# Nanobody variants against alpha-ribazole phosphatase

An arginine on an early strand of the target, alpha-ribazole phosphatase from Bacteroidota, brings a positive charge to a site rich in aromatic side chains. The starting nanobody meets this site with all three binding loops (CDR1, CDR2 and CDR3). Every structure and binding effect described here is computed, not measured.

Target sequence: MEIYLIRHTTPRIEKGTCYGQADLELEETFKQEAGDVLSRITMSPDNLIYSSPLKRCYKLAEKIGSTIITDKRLMELNFGEWELKNWDAINKKELDKWMTDFVDEIVPGGESYTQLASRSISFLNEVMQKQDTNVIIVTHAGVIRALLSHILRIELKDSFQIKLTYGDVIKLKKEEGNLTVVSKLSIRE

Starting nanobody: DVQLVESGGGLVQPGGSLRLSCAASGFTGPFFLMGWFRQAPGKEREFIGSIITRSGNTFYAVSEKGRFTISRDNSKNTLYLQMNSLRPEDTAVYYCAAQRDYFDSYYDYWGQGTLVTVSS

This is the structural model for those sequences.
Amino acid sequence: MEIYLIRHTTPRIEKGTCYGQADLELEETFKQEAGDVLSRITMSPDNLIYSSPLKRCYKLAEKIGSTIITDKRLMELNFGEWELKNWDAINKKELDKWMTDFVDEIVPGGESYTQLASRSISFLNEVMQKQDTNVIIVTHAGVIRALLSHILRIELKDSFQIKLTYGDVIKLKKEEGNLTVVSKLSIRE
Amino acid sequence: DVQLVESGGGLVQPGGSLRLSCAASGFTGPFFLMGWFRQAPGKEREFIGSIITRSGNTFYAVSEKGRFTISRDNSKNTLYLQMNSLRPEDTAVYYCAAQRDYFDSYYDYWGQGTLVTVSS
Repeated sequence: MEIYLIRHTTPRIEKGTCYGQADLELEETFKQEAGDVLSRITMSPDNLIYSSPLKRCYKLAEKIGSTIITDKRLMELNFGEWELKNWDAINKKELDKWMTDFVDEIVPGGESYTQLASRSISFLNEVMQKQDTNVIIVTHAGVIRALLSHILRIELKDSFQIKLTYGDVIKLKKEEGNLTVVSKLSIRE
Repeated sequence: DVQLVESGGGLVQPGGSLRLSCAASGFTGPFFLMGWFRQAPGKEREFIGSIITRSGNTFYAVSEKGRFTISRDNSKNTLYLQMNSLRPEDTAVYYCAAQRDYFDSYYDYWGQGTLVTVSS
């Protein structure tokens, strides 16, 4: 069983804006970026395609196949009251508190990184129990970092050592109930 | 408008030490992550290490472990790179960068760089 973790393409968002579960539009480069993603995956007629319901993931998943299963556990971190504000406009006391312990601090009206990791791992465990075929998962950077940290036994506070860019494709392989990362990762180099 | 300005580059002999500084101006609020990169002639820009500004957690590229130390002075909003046991292969332009986006790997702000030359 092979699993692809795919980060969505570049969203249309003004630089310096906080986002998360805000349903952003696609950037003008979407078509080219999607083509590059497709060139890096091996398509099979029995692939199952899972996607975050957010447009930037779902539209990419539509380029991969026609039958797509959405799951809210694949959504990016809920930034709650901070979403769509410029980072400079966020209450500085709230932001400083969160930055001191971003793993466990809950964004006002949102969630913690630990909560994101828990729902992401729950999704992955369900897929691994239910599915015998190859799986494609189109999701967000926070979800991918949380899942890779889990598989590689990296603490969440250190997950930023995992380099991810828009349209990254990461291949996993399941053997005897264990997941291994096949793709070469830039990890604390 | 935010500006990052590196300083402290120059010519140094092999085995020497150098401390680079990065000053931020044009205040726009706290950065989540700041880091150091370098680019040698004809090579791609490479990551040296980073620091999460409020927690102080540091991460280093494996190749740089033990020789380079990143620190930050919150009172002066200044990032430092202490480089020890310098080698000719450390010759490069060194860049300071800052990231405001907590889940993306893109650094939003970059300095113009400071040249470090390690030569006898």

Residues are numbered sequentially along each chain, without an antibody scheme. Each variant is built on the running best, initially the starting nanobody, and compared with it.

1. What does F59Y do in CDR2? Predicted affinity decreases. The binder's Phe59 rests against target Gln161, and tyrosine adds only a hydroxyl. The variant cannot be placed reliably on the target, so its contacts offer no explanation.

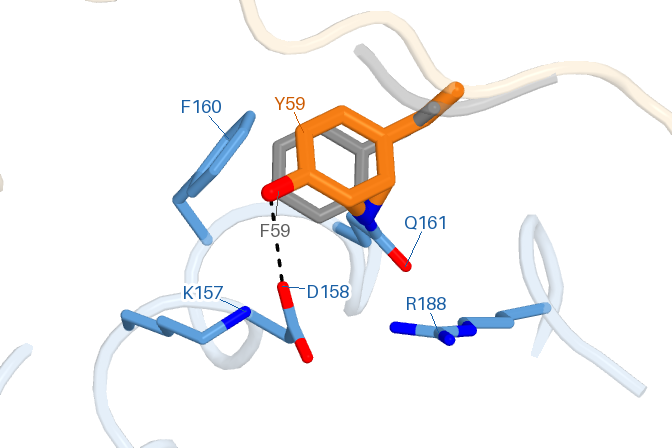
F59Y, with the old side chain gray, the new one orange, and target residues including Phe160 and Gln161 blue. Only one of the repeated predictions is pictured each time, with dashes for its possible hydrogen bonds; some don't hold up in repeat predictions, and the text doesn't count them.

2. How does F27D/Q99L fare? Predicted binding is about unchanged, and the running best stays. Binder position 27 has no steady target contact in either form, while Leu99 only grazes target Arg188. Elsewhere, the binder's Tyr102 gains a hydrogen bond to target Glu76 as its Phe103 loses one to target Arg145, so gains and losses may cancel.

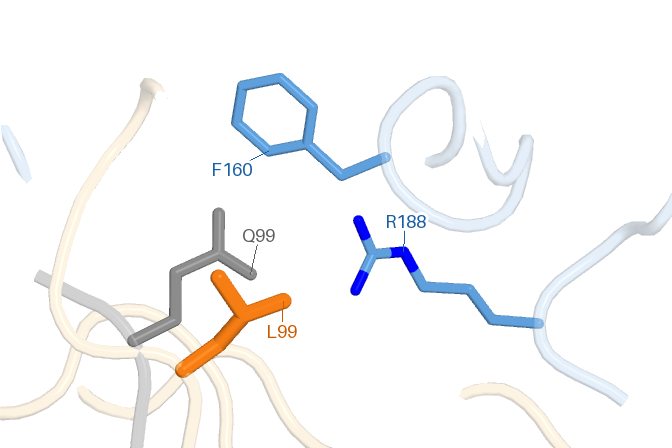
Q99L beside target Phe160 and Arg188.

3. What follows from F59N/D104Y? Predicted affinity holds roughly level, and neither edit is kept. The binder's Asn59 adds a hydrogen bond to target Gln161. Its Tyr104 lies against target Phe79, giving up the aspartate's salt bridge to target Arg7 and hydrogen bond to Tyr166. One edit may offset the other.

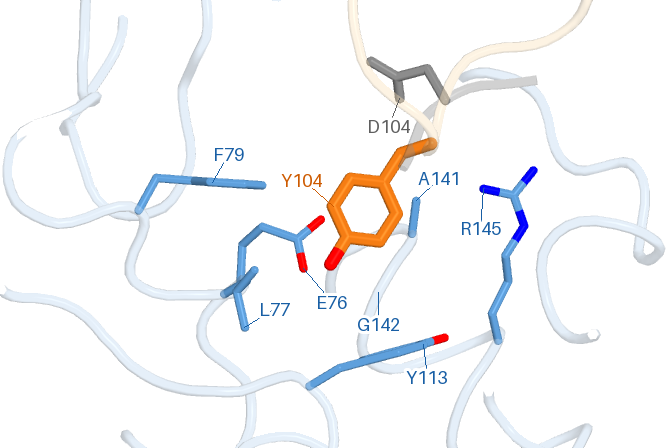
D104Y among target residues including Glu76, Phe79 and Tyr113.

4. What happens when D108R reverses a CDR3 charge? The variant is predicted to bind worse. The binder's Asp108 touches target Lys15, which could repel an arginine, but the variant's placement is too uncertain to confirm this.

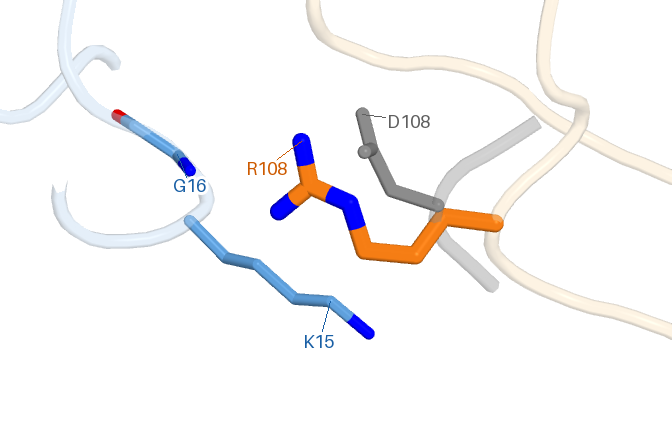
D108R beside target Lys15 and Gly16.

5. Does L33M in CDR1 make a difference? It brings a predicted gain and becomes the running best. The binder's Leu33 has no consistent partner, whereas Met33 reaches target Phe160, probably because it is longer and unbranched. Hydrogen bonds also appear from binder Gly29 to target Asp88, and from binder Asn57 to target Lys157 and Asp158.

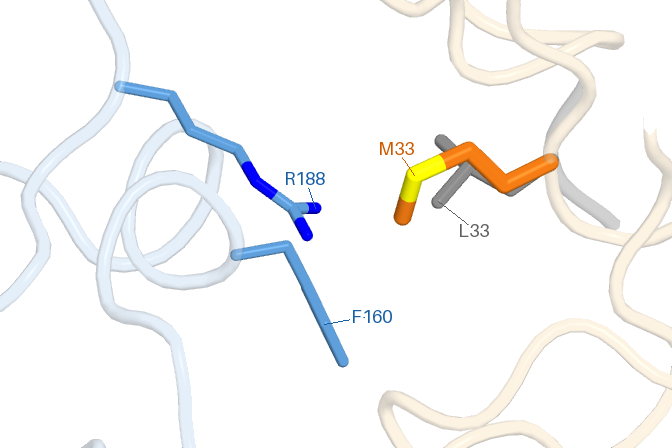
L33M with target Phe160 and Arg188.

6. What is the effect of F32Y, also in CDR1? The result is a large predicted loss. The binder's Phe32 nestles among target Met99, Phe102 and Phe160. Burying a hydroxyl in this nonpolar patch may be costly, though no dependable structure of the variant emerges.

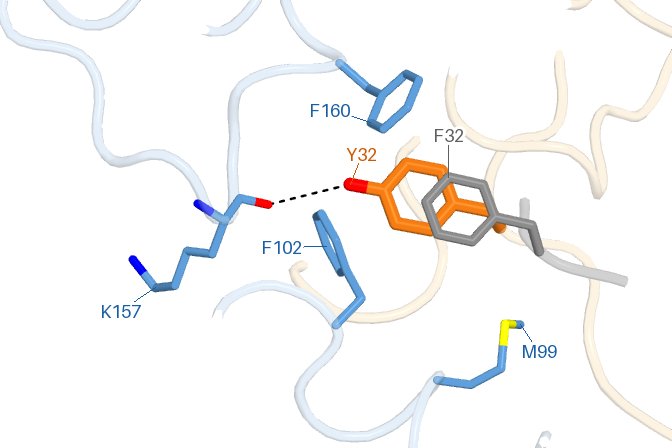
F32Y with target Met99, Phe102, Lys157 and Phe160.

7. What comes of shrinking a CDR1 side chain with F31V? Predicted affinity decreases, and the binding geometry becomes uncertain. The binder's Phe31 only brushes target Met99, so direct contacts do not explain the loss. Its ring might help shape the loop.

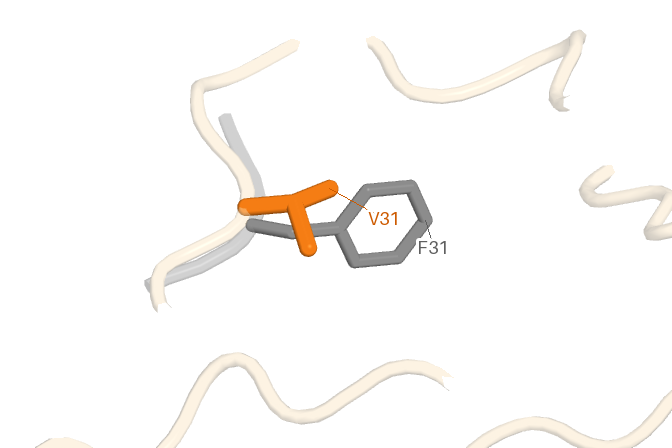
F31V, with no target residue near enough to draw.

8. How does D108R behave with Met33 in place? It again gives a predicted loss. The binder's Arg108 touches target Lys15 as the aspartate does, suggesting an unfavorable pairing of positive charges. The hydrogen bond from binder Gly29 to target Asp88 also disappears, as does contact between binder Phe59 and target Arg188.

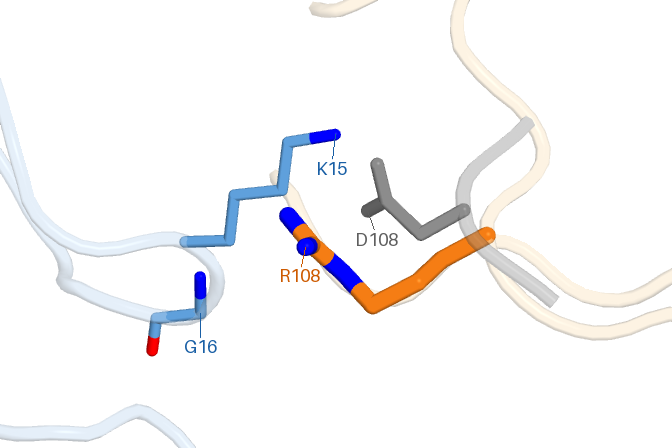
D108R near Lys15 and Gly16 of the target.

9. What do the two arginines of Y102R/Y107R do in CDR3? Predicted affinity decreases sharply, with no reliable placement. The binder's Tyr102 sits among target Leu77, Phe79, Trp87, Trp98, Phe102 and Phe160, while its Tyr107 merely skims target Arg188. Position 102 seems the likelier cause, but this pair cannot separate the effects.

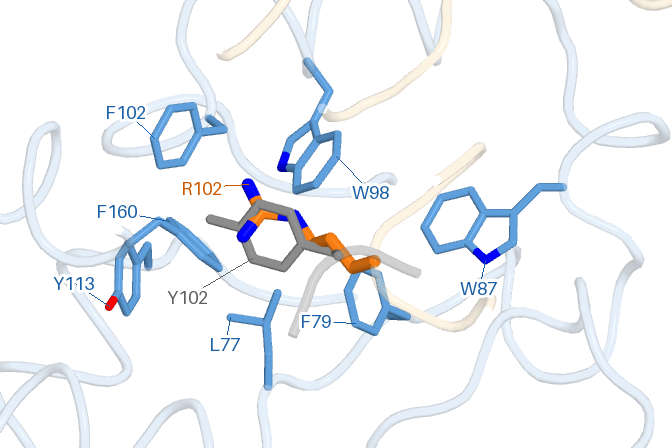
Y102R laid onto the earlier design's pose, with target residues including Phe79, Trp87 and Trp98.

10. How does R54S in CDR2 compare? It is predicted to bind worse. The binder's Arg54 forms a salt bridge with target Asp96, whereas Ser54 hydrogen-bonds to the backbone of target Met99. Binder Asn57 also loses its bond to target Lys157. These losses apparently outweigh both the serine's bond and a salt bridge gained between binder Asp104 and target Arg7.

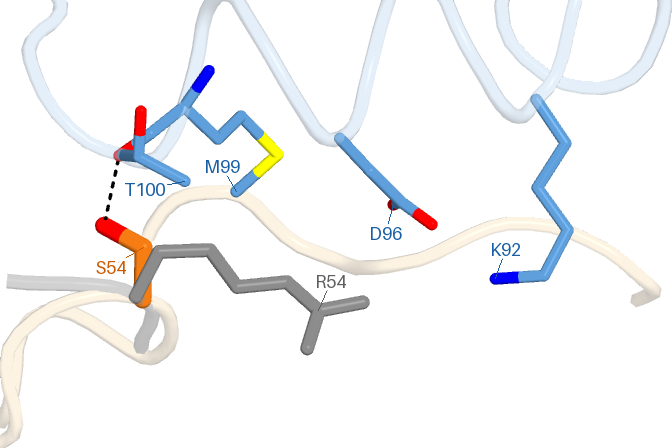
R54S with target Lys92, Asp96, Met99 and Thr100.

11. What does Y102R do alone? It produces a large predicted loss, so this edit suffices without Y107R. The variant again has no trustworthy placement. Most likely, the target's hydrophobic pocket cannot compensate a charged side chain for the water it must shed.

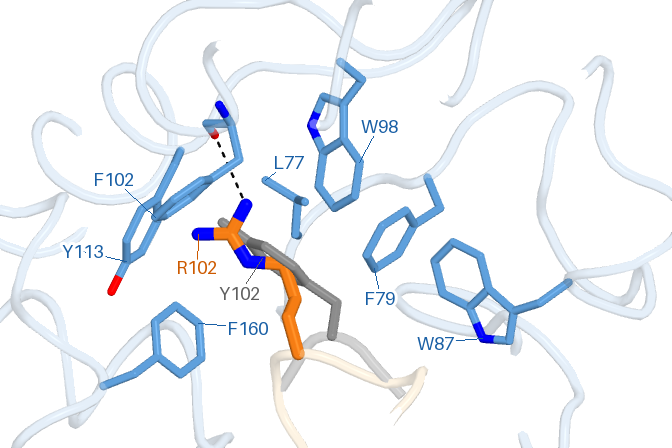
Y102R amid target residues including Leu77, Phe79, Trp87 and Trp98.

12. What changes with D101Q in CDR3? Predicted affinity increases, and the edit joins L33M in the running best. Like Asp101, the binder's Gln101 hydrogen-bonds to target Trp87. It also lies against that ring and target Tyr19, and bonds to the Tyr19 backbone, plausibly because its longer side chain can donate hydrogen bonds. Binder Asp104 gains a salt bridge to target Arg7 as well.

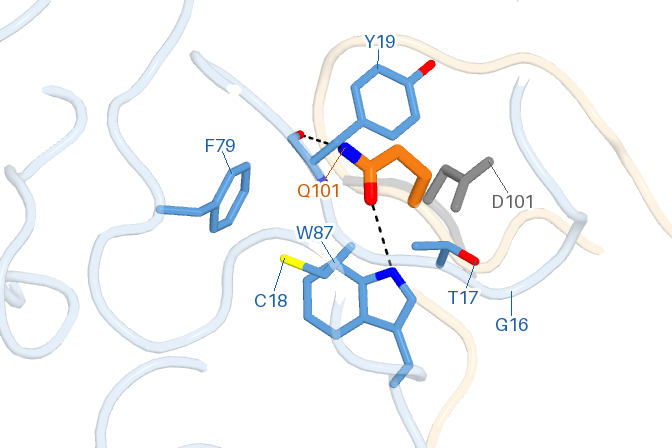
D101Q with target residues including Tyr19, Phe79 and Trp87.

13. What if F59M replaces a ring with a flexible chain? The outcome is a predicted loss. The binder's Met59 keeps the contact with target Gln161 and also reaches target Phe160 and Arg188. These contacts do not explain the result, and touching more residues evidently need not mean a better fit.

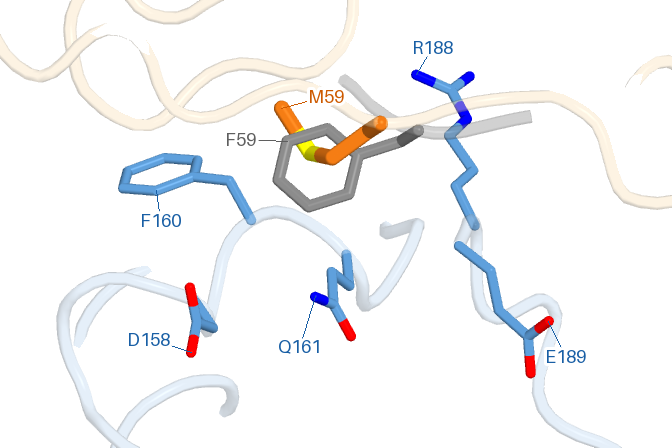
F59M with target residues including Phe160, Gln161 and Arg188.

14. How does the interface respond to D104I? The variant is predicted to bind far worse. The binder's Asp104 forms salt bridges with target Arg7 and Arg56 and a hydrogen bond with His8. Ile104 trades these for contact with target Tyr19, Glu76 and Phe79. Losing the polar network probably costs more than is saved by removing a like charge near Glu76. The neutral result of F59N/D104Y suggests that this cost depends on the replacement and its surroundings.

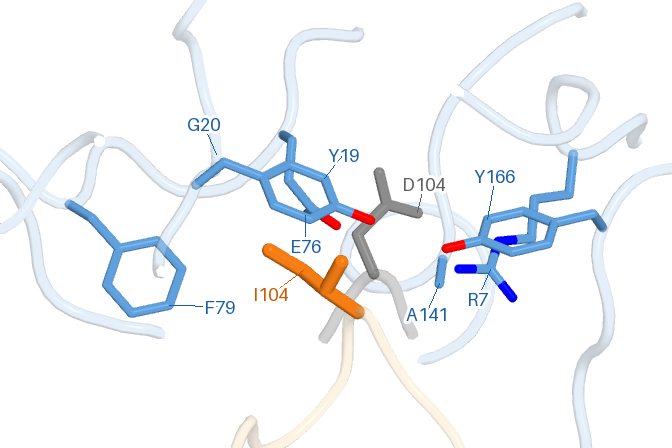
D104I with target residues including Arg7, Tyr19, Glu76 and Phe79.

15. What does R54G/Y106E do across CDR2 and CDR3? The pair yields a predicted gain, and both edits are carried forward. The binder's Gly54 gives up the salt bridge to target Asp96. Where its Tyr106 makes only glancing contacts, Glu106 settles against target Thr165 and Tyr166 and hydrogen-bonds to the latter's backbone. Given the loss with R54S, Y106E is the likelier contributor, but neither edit is tested alone.

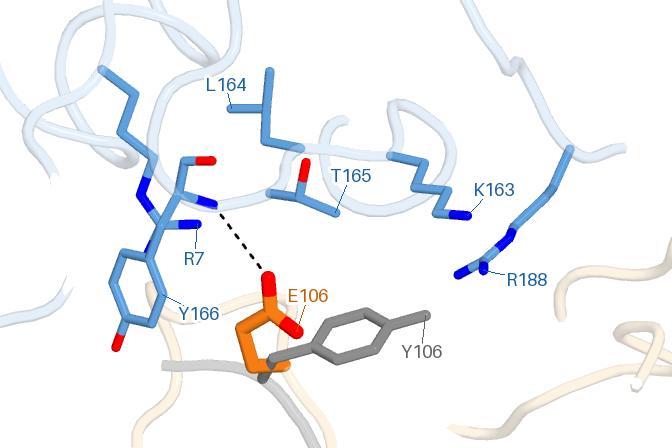
Y106E with target residues including Arg7, Thr165 and Tyr166.

16. What happens with Y102P in CDR3? The variant is predicted to bind better and becomes the running best. Before the edit, the binder's Tyr102 touches target Trp98 and Phe102, while Pro102 fits against target Phe79, Trp87 and Trp98. Unlike arginine, proline offers these rings a compact nonpolar surface, and it may also stiffen the loop.

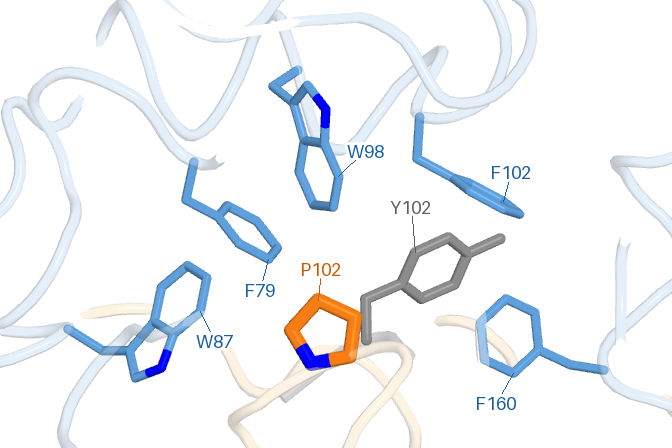
Y102P with target residues including Phe79, Trp87 and Trp98.

The best design overall carries L33M/R54G/D101Q/Y102P/Y106E. It is predicted to bind far better than the start, with a confidently modelled interface.

Its sequence: DVQLVESGGGLVQPGGSLRLSCAASGFTGPFFMMGWFRQAPGKEREFIGSIITGSGNTFYAVSEKGRFTISRDNSKNTLYLQMNSLRPEDTAVYYCAAQRQPFDSEYDYWGQGTLVTVSS

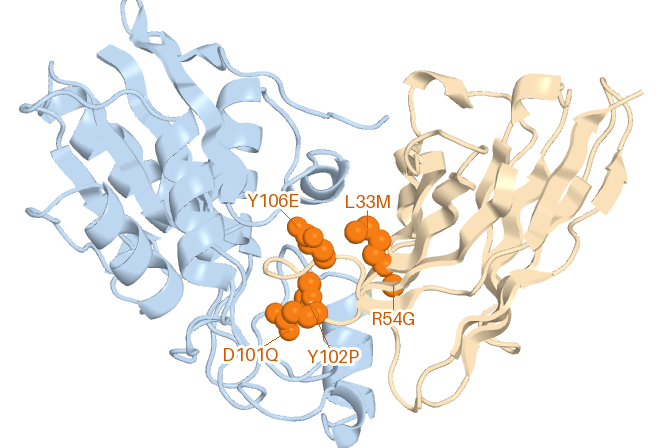
The whole final complex, with the target pale blue, the binder pale orange and side chains that differ from the start as orange spheres.

What does this target want from a binder? The predictions favor nonpolar side chains against its aromatic surface. Binder Phe32, Met33 and Ile52 gather around target Phe160, while binder Pro102 and Phe103 meet target Phe79 and Trp98.

Beside that core, they favor specific polar partners. Glutamine at binder position 101 links target Tyr19 and Trp87, and acids at 104 and 106 both pair with target Arg7 in the final model. Binder Arg100 pairs with target Asp88. At the binder's positions 31 and 59, phenylalanine fares better than any single replacement tried.

The predictions disfavor arginine at binder positions 102 and 108, an added hydroxyl at 32 or 59, isoleucine at 104, and serine as a lone edit at 54.